Side-chain replacements in a nanobody directed at a bacterial OmpA family protein

The target was a bacterial OmpA family protein, with the sequence: MKKVNTSAKNIFFVTGSAKLQPKSFKALNEVAAILKEDANLKLDIEGHTDNTGTDKINVPLSQNRAKSVFDYLVNKGGIDAGRLSSEGYGSSKPVADNKTAKGRGLNRRVEMKLKYY

The starting nanobody, numbered sequentially along its chain, was: QVQLVESVGGLVQPGDSLRLSCAASGPAYSGYSYAWFRQVPGKEREFVSHILGNVFFTYADSVEGRFTISRDSAKRTVYLQMNTLAPEDTAAYYCAALRRLFERYYSSESVISWGQGTLVTVSS

In silico complex, binder last:
């Protein structure tokens, strides 16, 4: 099955933390609704950081952020855990220039990728 | 059915940016997902980008990183921001309404309602 390249936006965390900001809940509730509409969908949740700090800090932070999204979708969204995965990549997969504040902000993200099996 | 009207396109130079908008009217605006397709004369309409809700964004490989789809629910408007335009991007661009579902592939057969199309020309 050919994977469609998708990404979800509007997920925010408290600075330096895996705690979701409440403004993220609307987007996450919509993600849950989309998953409920089609039981054949799975979701890969990927955490990412900018390059400030070390992998010793960034990999666990990114994993914990991905896990927070995972837990929200299961516990509040009612999504079966078997349909979700979570993984943290630290700073290893930048999407923008880490030399600028704007680029670092774009790299500090959670990506959510829909797929059919 | 939802009615879709694209903004006027234009003639631009390579490397330029252009933003297309698509005004949606009619009942059940929030009950659709939205996409952009484009057509080069003599070819089939090809998928460019899709937005599902305000959370999932899908791009054709040829435009990923350069184009951004977005929407403004208050204005009932869908946008396509096109950066770093090249002559290969010259086409008629169509706004489209689709079911509010994620799909493996987006083809013209998935489309419920089309806009009239707007021409974007990138000079060489």

Nothing was tested at the bench: all structures and all changes in binding were computed.

The first variant, N54→Y/F102→V, was compared with the starting design as the reference. N54 in CDR2 had grazed target N10 and E30, while F102 in CDR3 lay against target V4, T6, L41, L114 and Y116. Predicted binding was reduced. Y54 reached target K26 and A27, but V102 lost T6 and L114, and the binder's T58 and E64 also gave up contacts. Either replacement could have been responsible.

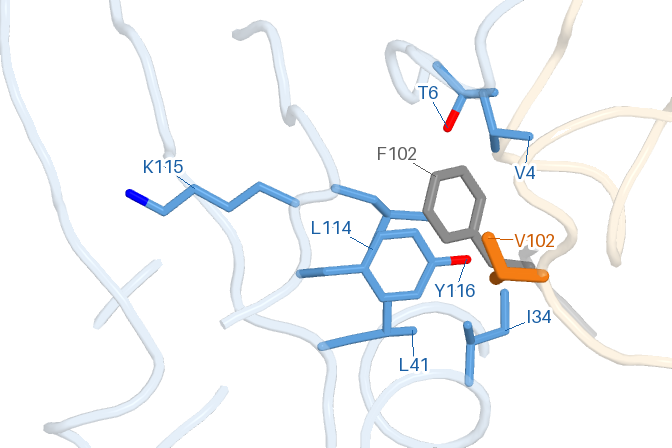
F102→V near target V4, T6, L41, L114 and Y116, with the old side chain gray, the new one orange and target residues blue. In every panel, a dashed line is a polar contact in that particular model; the text counts only contacts that most of the models share.

N54→R/Y105→Q altered the same asparagine and a CDR3 tyrosine that rested on target K2. The predicted effect was negative. R54 formed a salt bridge with target E30 but came close to the positively charged K26, and Q105 made no lasting contact. Repulsion and the lost ring may have outweighed the new ion pair.

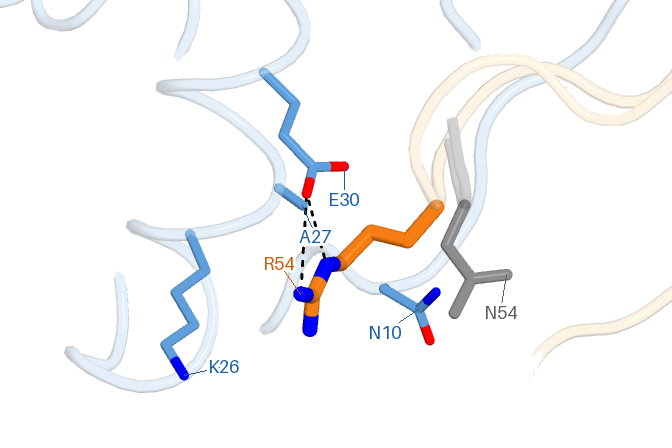
N54→R with target N10, K26, A27 and E30.

In G53→T/R104→S, the CDR2 glycine had only brushed target E30, and the CDR3 arginine had touched target M1 and Y116. Predicted binding was greatly reduced, and the variant could not be placed reliably. Glycine permits backbone shapes that threonine resists, so CDR2 may have been distorted, though the replacements were not separated.

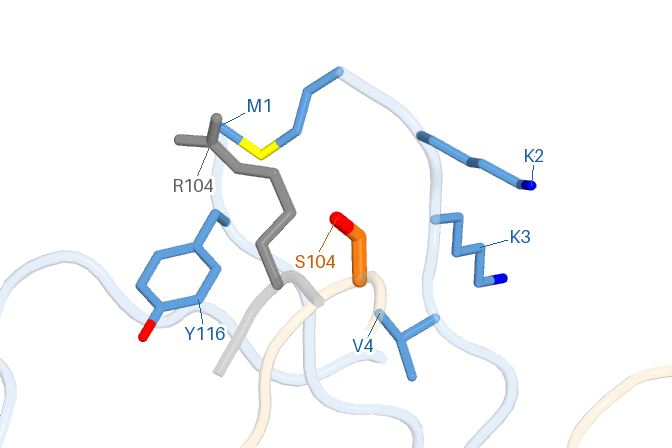
R104→S, overlaid on the earlier pose, with target M1, K2, K3, V4 and Y116.

N54→G/F56→I combined the lightly engaged N54 with F56, whose ring sat among target A8, V31, I34, L43, M112 and L114. The predicted effect was strongly negative, with no dependable binding geometry. The shorter, branched isoleucine probably filled this hydrophobic pocket poorly, and glycine may have loosened the loop.

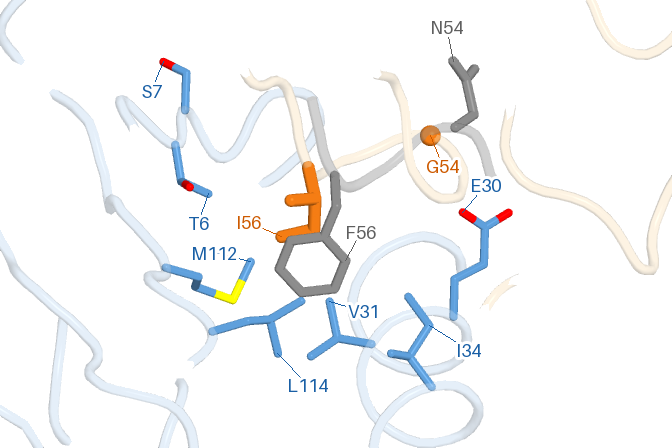
N54→G/F56→I with target S7, E30, V31, I34, M112 and L114.

F102→T/R104→N put small polar residues in place of two large CDR3 side chains, both of which had contacted target Y116. Predicted binding was greatly improved, and this variant became the reference. T102 only grazed Y116, and N104 had no stable partner. Elsewhere, binder R100 and L101 gained contact with target E37 and binder F56 with target S7, while the framework's E64 lost its hydrogen bond to target N5. The new side chains' contacts did not explain the gain; perhaps less bulk let the neighbouring residues settle better.

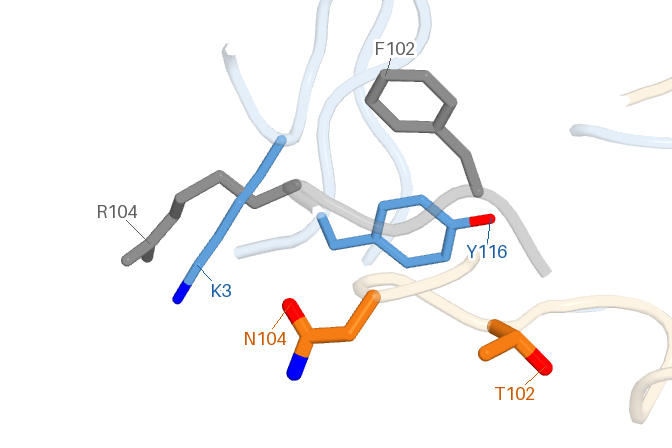
F102→T/R104→N with target K3 and Y116, the two binders superimposed.

Against this new reference, L101→W/Y106→R changed the CDR3 residues touching target E37 and L41, and target M1 and K3, respectively. The predicted effect was strongly negative. W101 spread over target I34, D38, L41 and Y116 but left E37, while R106 made no persistent contact. Arginine was plausibly ill suited to the target's lysine-rich N terminus.

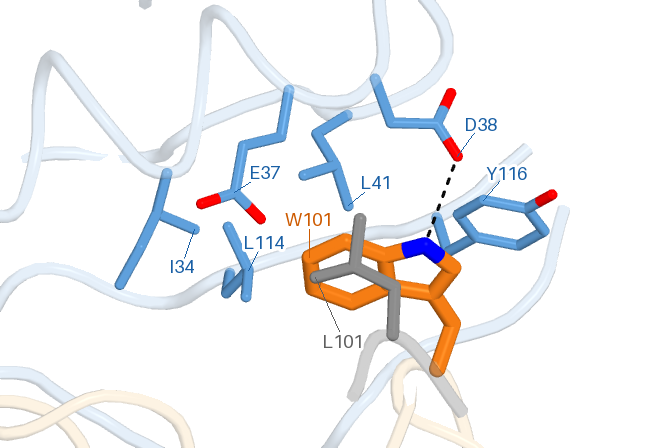
L101→W with target I34, E37, D38, L41 and Y116.

V55→R/T58→V involved two CDR2 residues. V55 had lain against target A27, E30 and V31, with a backbone hydrogen bond to A8, and T58 had hydrogen-bonded to target N5 and T6. Predicted binding was sharply reduced, leaving the complex uncertain. Arginine may have been too long for the space beside the target helix, and valine lacked threonine's hydroxyl.

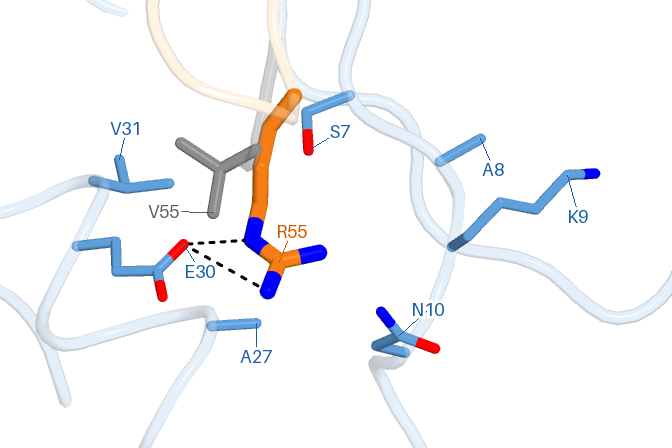
V55→R with target A8, A27, E30 and V31.

Next, F56→H/L101→F replaced the ring in the hydrophobic pocket and the leucine beside target E37 and L41. A large negative effect was predicted, and no trustworthy arrangement emerged. Burying polar histidine among nonpolar side chains was a likely cost, although the bulkier F101 may have contributed.

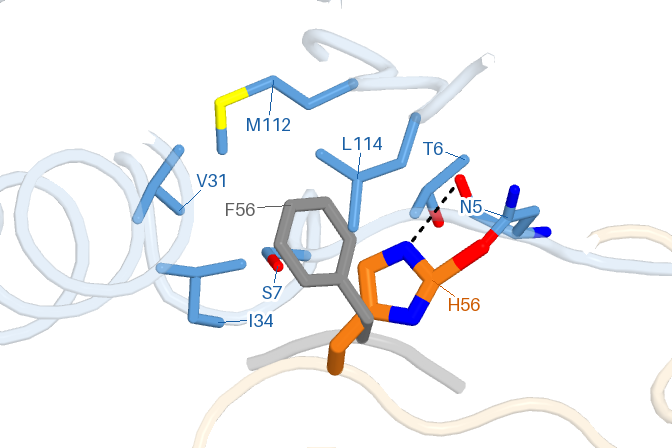
F56→H with target S7, V31, I34, M112 and L114.

In L52→F/T102→V, the CDR2 leucine had rested on target I34, and the threonine had skimmed target Y116. Predicted binding was much reduced. F52 added target L114 and V102 remained marginal, but binder R100, L101 and Y106 lost target E37, L41 and K3, respectively. The larger ring may have displaced CDR3.

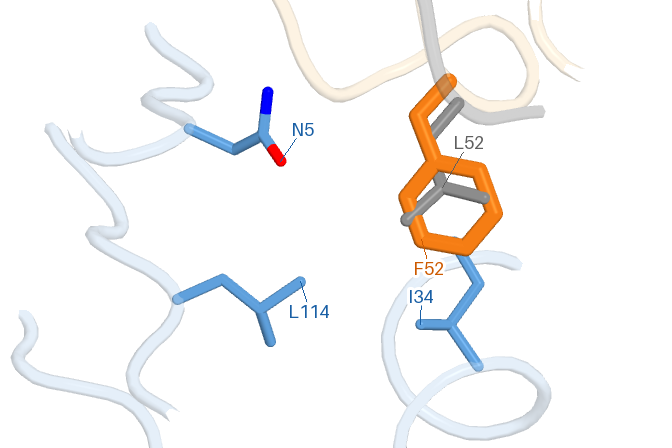
L52→F with target N5, I34 and L114.

V55→Y/F56→Y changed the valine against the target helix together with the phenylalanine in the adjoining pocket. The predicted effect was heavily negative. Y55 extended to target N10 and K26 but left V31; Y56 hydrogen-bonded to the backbone of target M112 but left L43. Binder R100 and L101 lost contacts too, suggesting that the extra bulk unseated the interface.

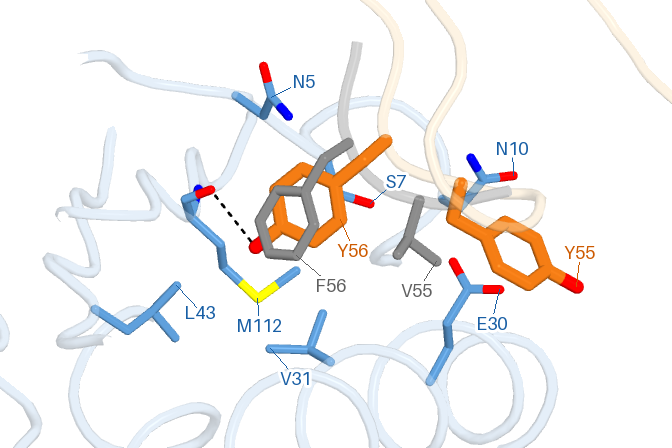
V55→Y/F56→Y with target S7, N10, E30, V31, L43 and M112.

L101→Y/Y105→E replaced the leucine on target E37 and L41 and a tyrosine that by then hydrogen-bonded to target T6. Here predicted binding was greatly reduced. Y101 exchanged E37 for target Y116, and E105 only brushed target K2. As with tryptophan, an aromatic residue at 101 seemed unable to sit where leucine had, though the lost hydrogen bond could also have mattered.

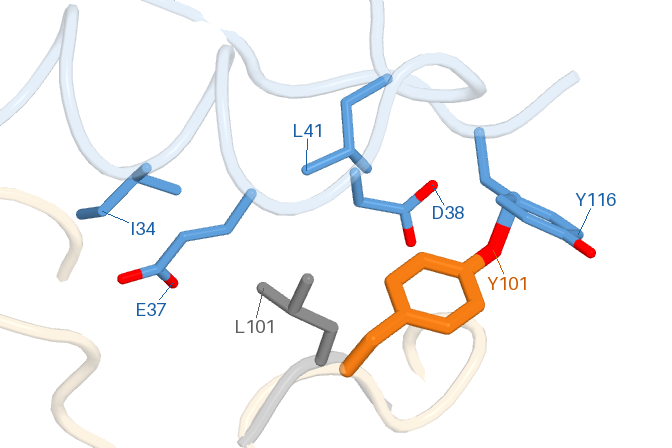
L101→Y with target I34, E37, D38, L41 and Y116.

V55→S/N104→Q paired the valine touching target A27, E30 and V31 with an asparagine that had no regular partner. The predicted effect was strongly negative. S55 hydrogen-bonded to E30 but gave up the nonpolar contacts, while Q104 remained unengaged. An exposed hydrogen bond was probably poor compensation for valine's snug fit.

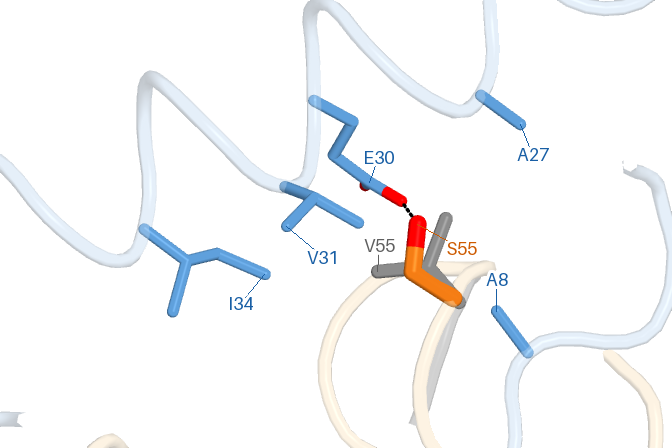
V55→S with target A8, A27, E30, V31 and I34.

F56→M/F57→Y altered the pocket residue and its CDR2 neighbour, whose backbone paired with target S7. Predicted binding was reduced. M56 kept target I34, M112 and L114 but lost V31 and L43, and Y57 paired with target T6 instead and reached K9. Flexible, nonpolar methionine appeared to be only a partial substitute for the ring.

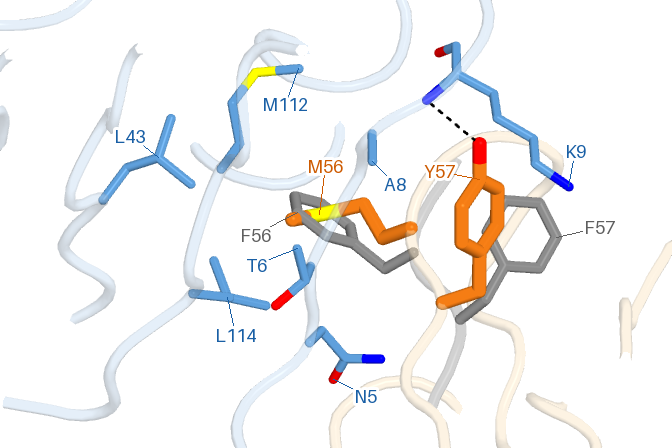
F56→M/F57→Y with target T6, K9, L43, M112 and L114.

L52→S/Y106→V shortened the side chains touching target I34 and target M1 and K3, respectively. The result was a large negative predicted effect. The binder shifted: S52 hardly reached I34, V106 moved to target K2 and V4, and binder F56 lost target T6 and V31. One or both original residues had probably helped to hold the orientation.

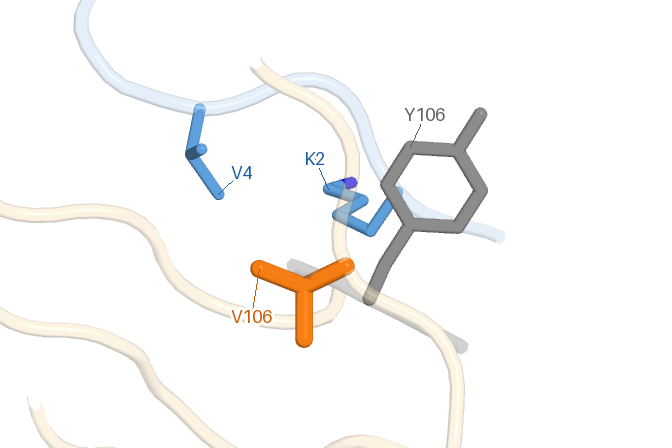
Y106→V with target K2 and V4, the old binder laid onto the new pose.

L52→I/T58→S made conservative replacements of the leucine on target I34 and the threonine bonded to target N5 and T6. Predicted binding was essentially unchanged, and the reference was retained. I52 made only light contacts, and S58 touched N5 without the former hydrogen bonds. Binder H50 gained a hydrogen bond to N5, which may have offset these losses.

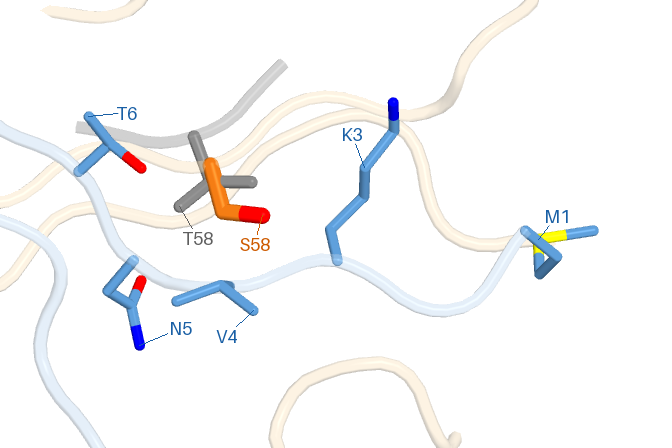
T58→S with target K3, V4, N5 and T6.

In Y29→F/E103→R, the CDR1 tyrosine had no sustained contact, and the CDR3 glutamate lay against target Y116. The predicted effect was positive, and both replacements were carried into the reference. R103 kept that contact and hydrogen-bonded to the backbone of target Y116 and Y117, while binder H50 bonded to target N5. Arginine's long reach and hydrogen-bond donors plausibly suited the target's C terminus, but an indirect contribution from F29, still unengaged, could not be excluded.

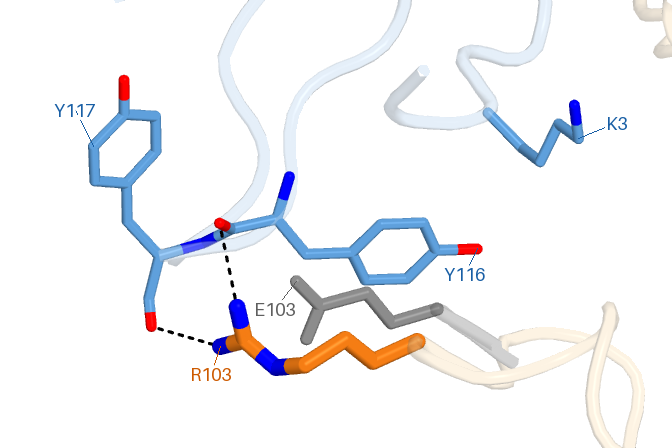
E103→R with target K3, Y116 and Y117.

G53→R/Y106→L changed the glycine near target E30 and the tyrosine on target K3. Predicted binding was greatly reduced. R53 touched target I34 and formed a salt bridge with E37, and L106 kept K3, but binder R100 lost E37 and L101 lost target L41. The new arginine may have competed with R100 for the same glutamate.

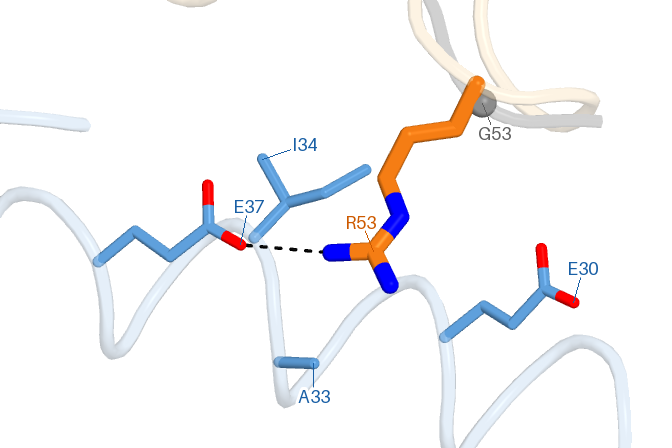
G53→R with target E30, A33, I34 and E37.

The best design thus carried Y29→F/F102→T/E103→R/R104→N, with a confidently modelled interface and predicted binding far above that of the start. Its sequence was: QVQLVESVGGLVQPGDSLRLSCAASGPAFSGYSYAWFRQVPGKEREFVSHILGNVFFTYADSVEGRFTISRDSAKRTVYLQMNTLAPEDTAAYYCAALRRLTRNYYSSESVISWGQGTLVTVSS

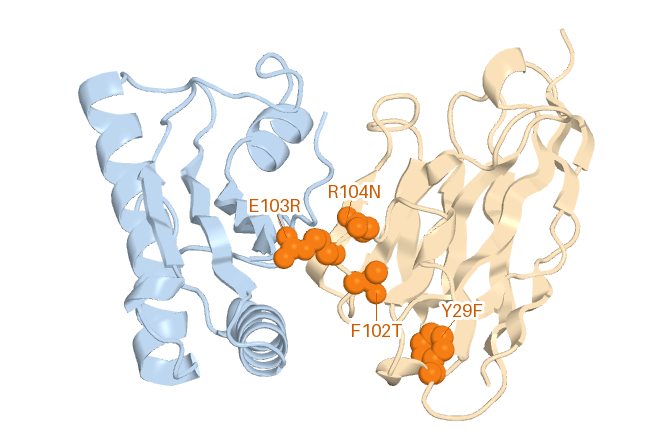
The final complex, with the target pale blue, the binder pale orange and the replaced side chains as orange spheres.

Because replacements came in pairs, preferences at single positions remained inferences. The predictions favored a hydrophobic core in CDR2: phenylalanine at 56 among target V31, I34, L43 and L114, compact valine at 55 against the helix, and leucine or isoleucine at 52 near I34. Around it, the target's N-terminal segment was held by hydrogen bonds from binder H50, T58, Y105 and the backbone of 55 and 57, with Y106 and a salt bridge from D61 at target K3. In CDR3, they favored arginine at 100 for target E37, leucine at 101 for L41, and arginine at 103 for the C-terminal backbone, flanked by the small polar pair T102 and N104. They argued against a side chain at 53, bulky or polar residues at 55, polar rings at 56, aromatics at 101, removal of the tyrosines at 105 and 106, and new salt bridges made at the expense of existing contacts.